# Substitutions in a minibinder against LpoB

The target was penicillin-binding protein activator LpoB from Planctomycetota.

Target sequence: MNTPRPLVKRLGSMLSVGVLLAGLISGCGAPSRSESGQHSPFSQQFRAIAIPVFANSTPDRKIAPNITEALIKEIQTFTPWKVTGQGQADTILRGTVTQYRLVLLSKDPTTGLANEMMVEATINFDWVNLKTGESLVKRSGFAASALFTPSRPLQQPIDLGRFQVAQTMAREIVDTLQADW

Starting minibinder, 69 residues: DKMERVVTDKINQLQSAEDPEELEETYEEMMEEIENDKDFDDDEKDEIRAILEQFYEWFLQELEEEENQ

This is the structural model for those sequences.
Amino acid sequence: MNTPRPLVKRLGSMLSVGVLLAGLISGCGAPSRSESGQHSPFSQQFRAIAIPVFANSTPDRKIAPNITEALIKEIQTFTPWKVTGQGQADTILRGTVTQYRLVLLSKDPTTGLANEMMVEATINFDWVNLKTGESLVKRSGFAASALFTPSRPLQQPIDLGRFQVAQTMAREIVDTLQADW
Amino acid sequence: DKMERVVTDKINQLQSAEDPEELEETYEEMMEEIENDKDFDDDEKDEIRAILEQFYEWFLQELEEEENQ
């Protein structure tokens, strides 16, 4: 997937030189170029982000690493930021998972088994500029939820809810970091 | 709905267990509590127990995987 940087902006200058430059411009594009997403003005200020594993204050031992992994993948997919170690980073995103909860929403009227479940996760996070020490974005009680169906007919694995809420949380965090602020 | 709230509360109690022995003890206590609960008929108790068994098995599997690491 390619979101071209405006090759045309630089080509505008080259067009004053003559017709033969059109061929050179086309030749420069031979490898497929991939750029993802829209970027806020702050995407241009920062290039590297450190994302240490989120701390975990819940009984579920897998939710914090799952959110962290999903977050890294979301950053890599939808932002120009590179995920690095803290020593090479411009910013650091620290978080703590404070709640992870399963909620029965309905049972199957035929079987009586769990039909629809909601998974709720709540975090606190702080995105800090490492050069200034100041918070760029800080949220407490930041929540996400996901639905899953552990029983027939859709029969989804019960741990799918954890995976889905981690993905939803990661997307919402990245949306928040890129919001116009 | 009362049944959904009761099941939700018990699922999260099971989730809090730190090892398989605690999980089993918590589960067995729950089964006795459900058996003695006056608010549910036998069919409702069967449904509650079946749902809790699904989650008991899930949490047990996760705890046993952690012990083997």
């Amino acid at each position: 997937m390619n979101t071209p940087r405006p090759l045309v902006k630089r080509l505008g200058s080259m067009l004053s030189v003559g017709v033969l430059l059109a061929g050179l411009i086309s030749g420069c594009g031979a490898p497929s170029r991939s750029e993802s997403g829209q970027h806020s003005p702050f995407s241009q200020q920062f290039r590297a982000i450190a994302i240490p594993v989120f701390a975990n204050s819940t009984p579920d031992r897998k939710i914090a690493p799952n959110i962290t992994e999903a977050l890294i993948k979301e950053i890599q997919t939808f932002t120009p930021w590179k995920v690095t170690g803290q020593g090479q980073a411009d910013t650091i995103l620290r978080g703590t998972v404070t709640q992870y909860r399963l909620v029965l929403l309905s049972k199957d009227p035929t079987t009586g088994l769990a039909n629809e479940m909601m998974v709720e996760a709540t975090i606190n996070f702080d995105w800090v500029n490492l050069k200034t020490g100041e918070s760029l974005v800080k949220r407490s009680g930041f929540a996400a939820s996901a639905l899953f169906t552990p029983s027939r007919p859709l029969q989804q694995p019960i741990d799918l809810g954890r995976f889905q809420v981690a993905q939803t949380m990661a997307r919402e965090i990245v949306d928040t970091l890129q919001a116009d602020w | 709905d009362k049944m959904e709230r009761v099941v939700t509360d018990k699922i999260n109690q099971l989730q809090s267990a730190e090892d398989p022995e605690e999980l089993e003890e918590t589960y067995e206590e729950m089964m006795e509590e459900i058996e003695n609960d006056k608010d549910f008929d036998d069919d409702e108790k069967d449904e509650i127990r079946a749902i809790l068994e699904q989650f008991y098995e899930w949490f047990l599997q996760e705890l046993e995987e952690e012990e083997n690491q």

The site centred on a target strand running from Tyr100 to Lys107, with nearby hydrophobic residues such as Leu113, Met117 and Ile158, and charged ones including Asp60 and Arg162. Binder helix 1 lay along the strand, while helix 3 reached across the neighbouring surface. All structures and outcomes here were computed, and none was measured.

## Tryptophan 58 to tyrosine

The tryptophan 58 to tyrosine mutant was predicted to bind about as well as its parent, the best design so far. In helix 3, tyrosine kept the contact with target Ile158 and added hydrogen bonds to Asp159 and Arg162. Binder Glu18 lost its backbone hydrogen bond to target Arg61, possibly offsetting the gain.

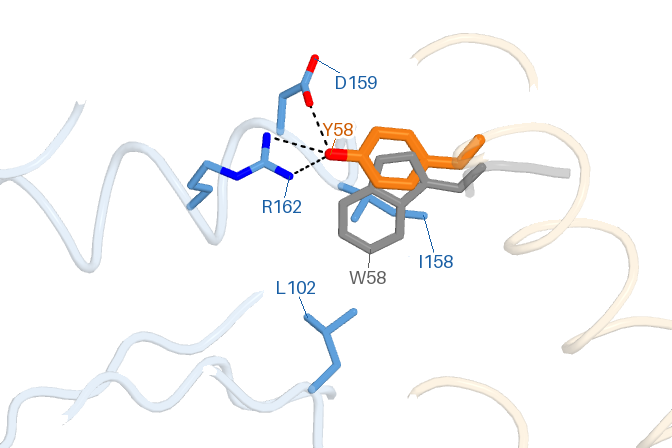
Tryptophan 58 (gray) to tyrosine (orange), with target Leu102, Ile158, Asp159 and Arg162 in blue. Each close-up shows one of several predicted models, with close polar atoms joined by dashes; the description keeps to bonds found in a majority of the models.

## Glutamate 18 to proline

Changing glutamate 18 to proline did not appreciably alter predicted affinity. This loop residue bonded to target Arg61 through its backbone, as did proline, suggesting that the side chain mattered little.

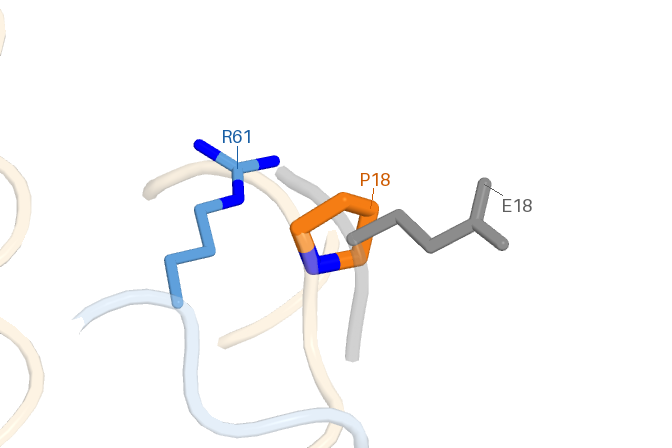
Glutamate 18 to proline, beside target Arg61.

## Asparagine 12 to tyrosine, alanine 50 to histidine

Asparagine 12 to tyrosine with alanine 50 to histidine impaired modelled binding. Binder Asn12 had hydrogen-bonded to the backbone of target Leu102, while Ala50 only grazed target Leu113. The mutant could not be placed reliably, and neither substitution could be blamed alone.

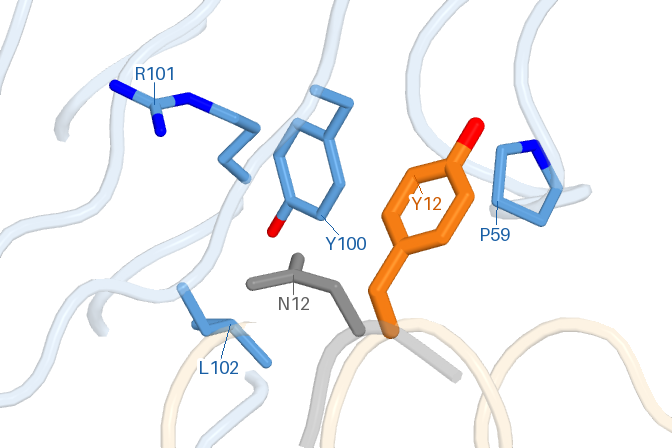
Asparagine 12 to tyrosine, with target Pro59, Tyr100, Arg101 and Leu102.

## Asparagine 12 to valine, tryptophan 58 to tyrosine

The mutant combining asparagine 12 to valine and tryptophan 58 to tyrosine was predicted to bind worse, and its placement was uncertain. Since Tyr58 alone had been neutral, valine was the likelier cause: its side chain cannot hydrogen-bond to the backbone of target Leu102.

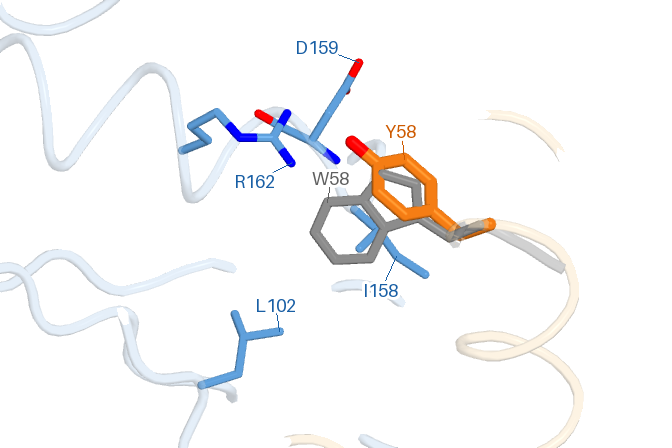
Tryptophan 58 to tyrosine, overlaid on the parent's pose, near target Ile158, Asp159 and Arg162.

## Glutamate 47 to lysine

Changing glutamate 47 to lysine decreased predicted affinity. This helix 3 position still touched target Gly112 but lost its salt bridge to Lys107, which probably favored an acidic partner over another positive charge.

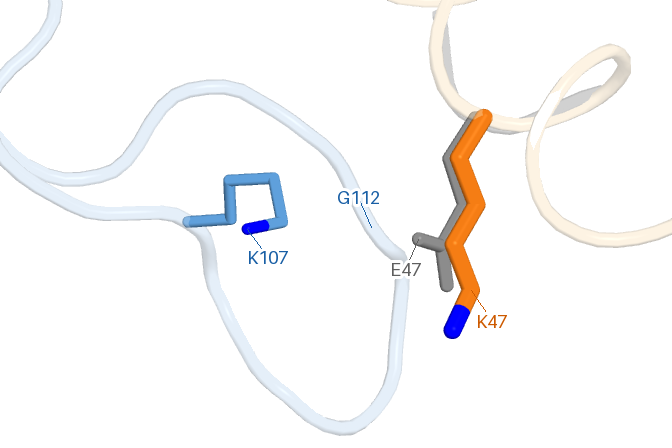
Glutamate 47 to lysine, with target Lys107 and Gly112.

## Threonine 8 to serine, tryptophan 58 to phenylalanine

Threonine 8 to serine with tryptophan 58 to phenylalanine hardly moved computed binding. Serine kept the hydrogen bond to the backbone of target Leu104 but lost contact with Val103, and phenylalanine still met target Ile158. Binder Asn12 and Gln54 gained contacts with target Arg101 and Ser151, respectively, while binder Glu18 lost its backbone bond.

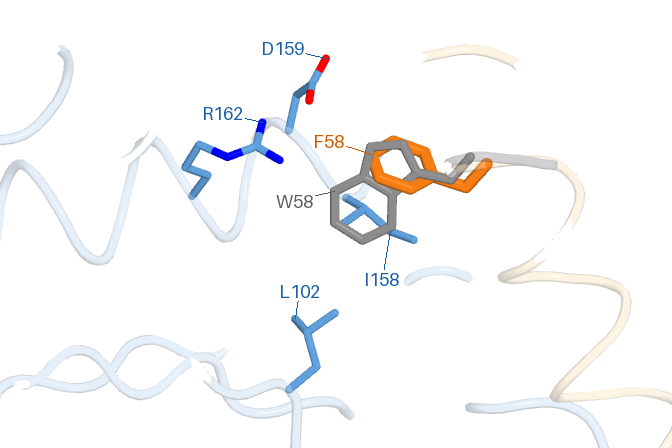
Tryptophan 58 to phenylalanine, near target Leu102 and Ile158.

## Phenylalanine 59 to leucine

The phenylalanine 59 to leucine mutant was predicted to bind worse. The helix 3 ring had rested against target Leu102. The smaller leucine may have filled that space poorly, although no dependable pose emerged to show it.

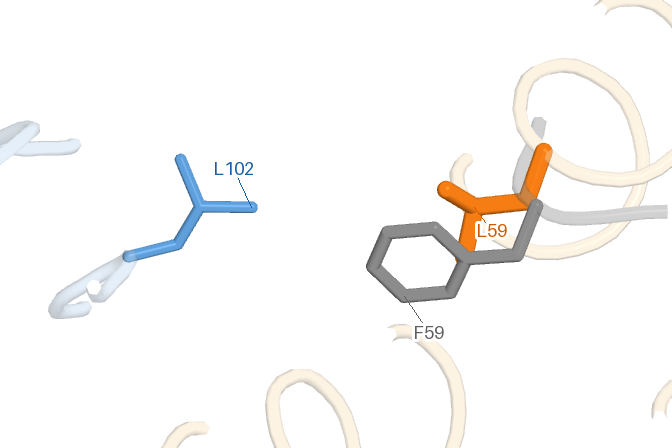
Phenylalanine 59 to leucine, beside target Leu102.

## Glutamine 15 to histidine

Changing glutamine 15 to histidine greatly increased predicted affinity. In helix 1, glutamine had leaned against target Tyr100. Histidine kept that contact and also met target Asp60, forming a hydrogen bond. Its compact polar ring plausibly suited a spot bordered by an aromatic residue and an acid. This mutant became the parent.

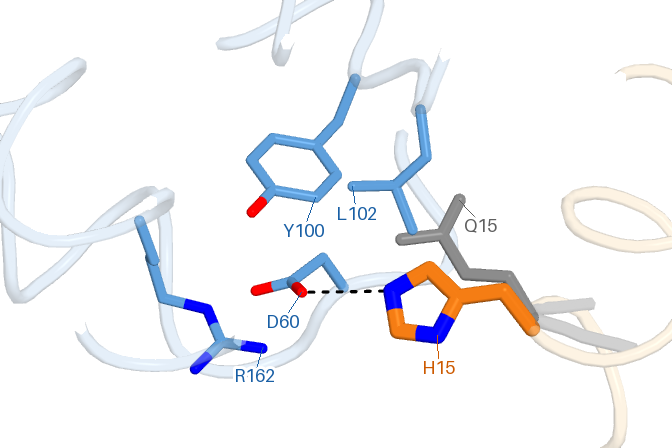
Glutamine 15 to histidine, with target Asp60, Tyr100, Leu102 and Arg162.

## Histidine 15 to tryptophan

Histidine 15 to tryptophan severely impaired modelled binding. Tryptophan retained the interactions with target Asp60 and Tyr100 and also reached Arg101 and Leu102, so the contacts did not explain the loss. The larger ring may have crowded the site.

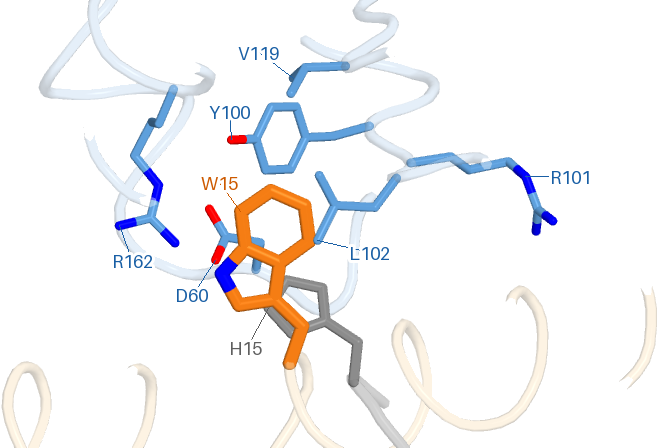
Histidine 15 to tryptophan, with target Asp60, Tyr100, Arg101 and Leu102.

## Isoleucine 51 to valine

The isoleucine 51 to valine mutant was predicted to bind worse. In this parent, the helix 3 isoleucine touched target Lys107, Leu113 and Ala114. Valine, one carbon smaller, no longer reached Lys107, suggesting that the extra length was useful.

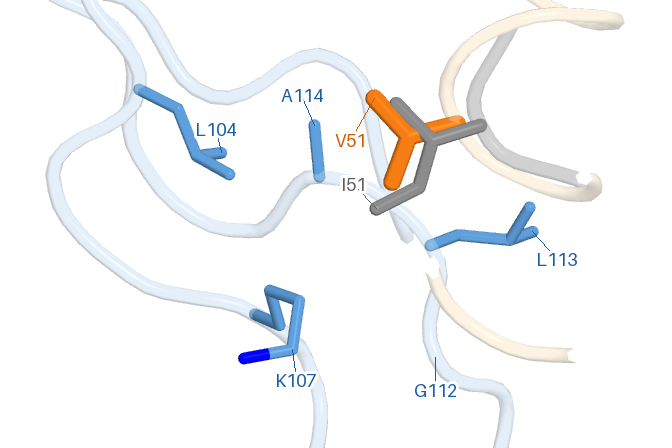
Isoleucine 51 to valine, with target Lys107, Leu113 and Ala114.

## Phenylalanine 55 to methionine, tryptophan 58 to tyrosine

Changing phenylalanine 55 to methionine and tryptophan 58 to tyrosine sharply decreased predicted affinity. Phenylalanine had nestled among target Leu102, Met117 and Ile158, whereas methionine only brushed Ala114. Tyrosine added hydrogen bonds to the target backbone at Gln156 and Ile158, and other helix 3 contacts shifted. Losing the Phe55 ring was the likelier cause, although Tyr58 had been neutral alone only in the earlier parent.

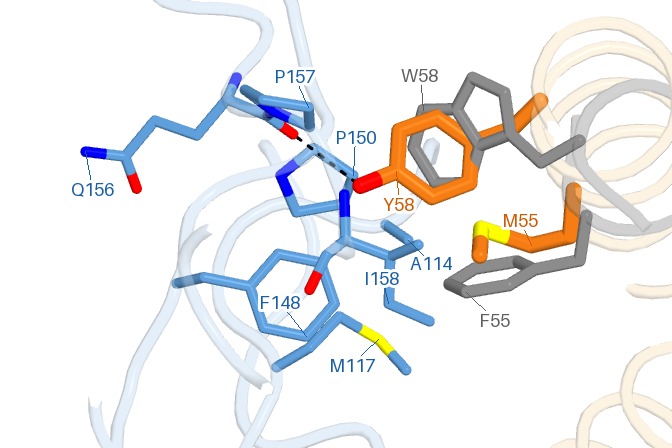
Phenylalanine 55 to methionine and tryptophan 58 to tyrosine, with target Ala114, Met117, Gln156 and Ile158.

## Threonine 8 to tyrosine

Threonine 8 to tyrosine greatly weakened computed binding. Threonine had touched target Val103 and hydrogen-bonded to the Leu104 backbone. Tyrosine was probably too long to sit between helix and strand, though the mutant's pose remained uncertain.

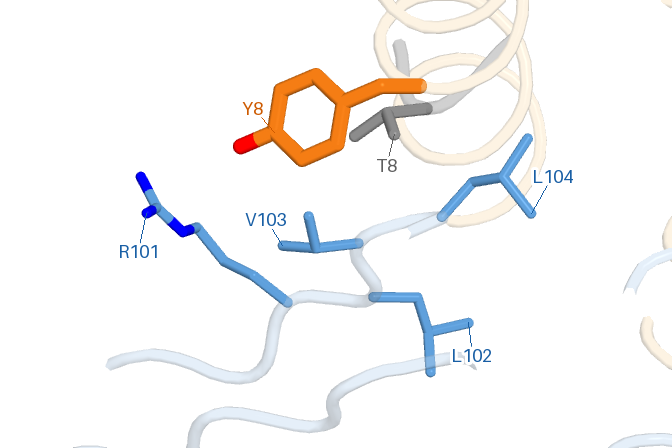
Threonine 8 to tyrosine, beside target Arg101 through Leu104.

## Glutamate 4 to histidine

The glutamate 4 to histidine mutant was predicted to bind about as well as the parent. Both side chains, near the start of helix 1, lay against target Leu104, so the negative charge appeared dispensable.

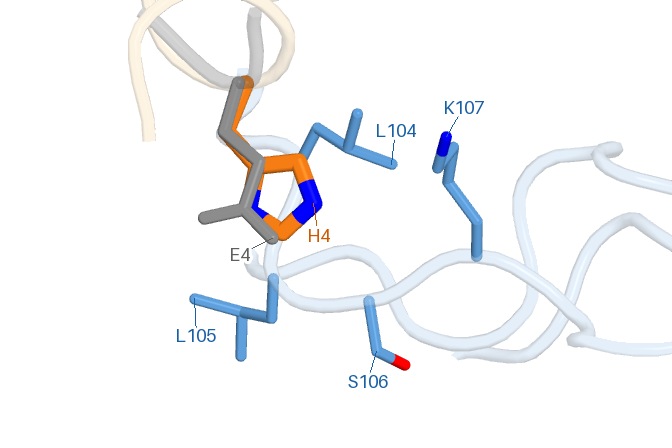
Glutamate 4 to histidine, beside target Leu104 through Lys107.

## Glutamate 4 to aspartate, glutamate 62 to lysine

Changing glutamate 4 to aspartate and glutamate 62 to lysine strongly decreased predicted affinity. Aspartate traded contact with target Leu104 for a salt bridge to Lys107. In helix 3, Glu62 had paired with target Arg162 despite lying near the acids Asp60 and Asp159; lysine paired with Asp159 instead. The new bridges apparently did not compensate, but neither substitution was tested alone.

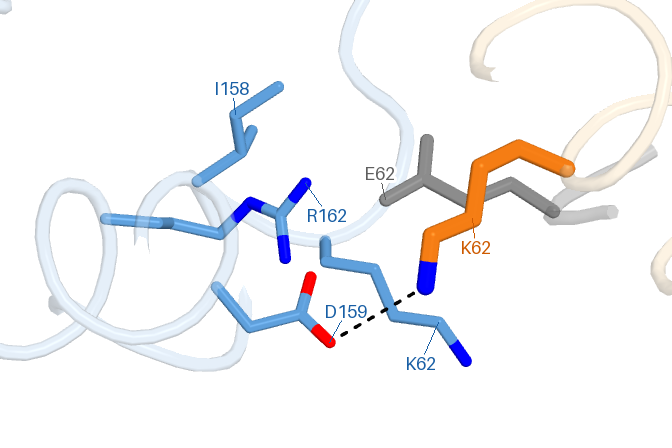
Glutamate 62 to lysine, with target Lys62, Ile158, Asp159 and Arg162.

## Glutamate 62 to tryptophan

Glutamate 62 to tryptophan impaired modelled binding. The ring lay against target Ile158, Asp159 and Arg162, removing both the close approach of like charges and the salt bridge. Pairing with Arg162 seemed more valuable than the added packing.

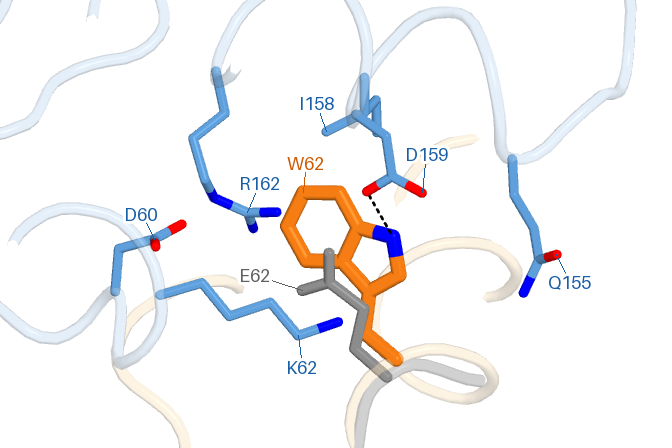
Glutamate 62 to tryptophan, with target Ile158, Asp159 and Arg162.

## Glutamate 4 to tyrosine, threonine 8 to serine

The mutant combining glutamate 4 to tyrosine and threonine 8 to serine was predicted to bind better and became the parent. Where glutamate had touched only target Leu104, tyrosine stretched along Leu104 through Lys107. Serine gave up target Val103 but kept the backbone hydrogen bond. Binder Asn12 gained packing against target Leu102, binder Glu62 gained a salt bridge to target Lys62, and binder Phe55 lost contact with target Ile158. Broader coverage of the strand may have helped, but neither substitution was isolated.

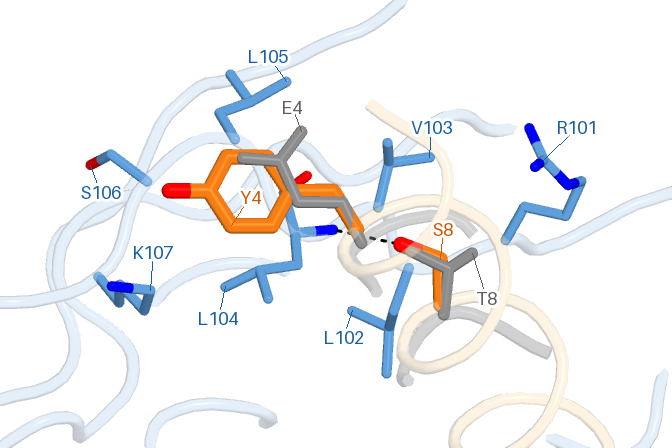
Glutamate 4 to tyrosine and threonine 8 to serine, along target Arg101 through Lys107.

## Tyrosine 4, serine 8 and histidine 15 together

The best design carried glutamate 4 to tyrosine, threonine 8 to serine and glutamine 15 to histidine. It was predicted to bind far better than the starting design, with a confidently modelled interface.

Final sequence: DKMYRVVSDKINQLHSAEDPEELEETYEEMMEEIENDKDFDDDEKDEIRAILEQFYEWFLQELEEEENQ

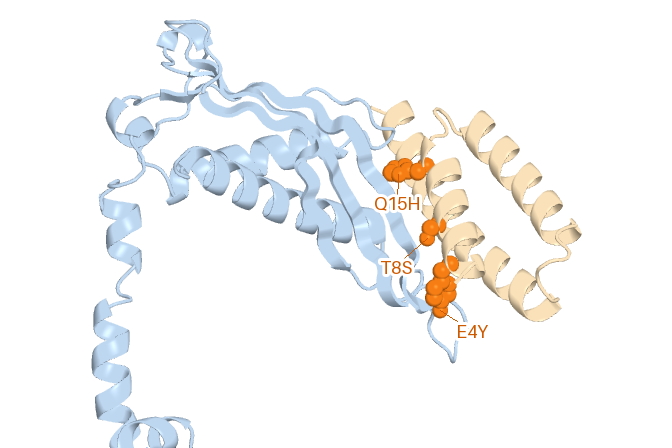
The final complex, with the target pale blue, the binder pale orange and the substituted side chains as orange spheres.

On binder helix 1, the predictions favored histidine at 15 against target Asp60 and Tyr100, with asparagine at 12 and serine or threonine at 8 hydrogen-bonding to the target strand's backbone. Tyrosine at 4 was favored in combination with Ser8.

On helix 3, they favored glutamates at 47 and 62, facing target Lys107 and Arg162, and full-sized hydrophobic side chains between them: Ile51, Phe55 and Phe59. Position 58 appeared to tolerate other aromatic rings.

The predictions argued against oversized rings at binder positions 8 and 15, smaller side chains at 51 and 59, and removal of either glutamate. Mutants replacing Asn12 or Phe55 also fared poorly, although each carried a second substitution.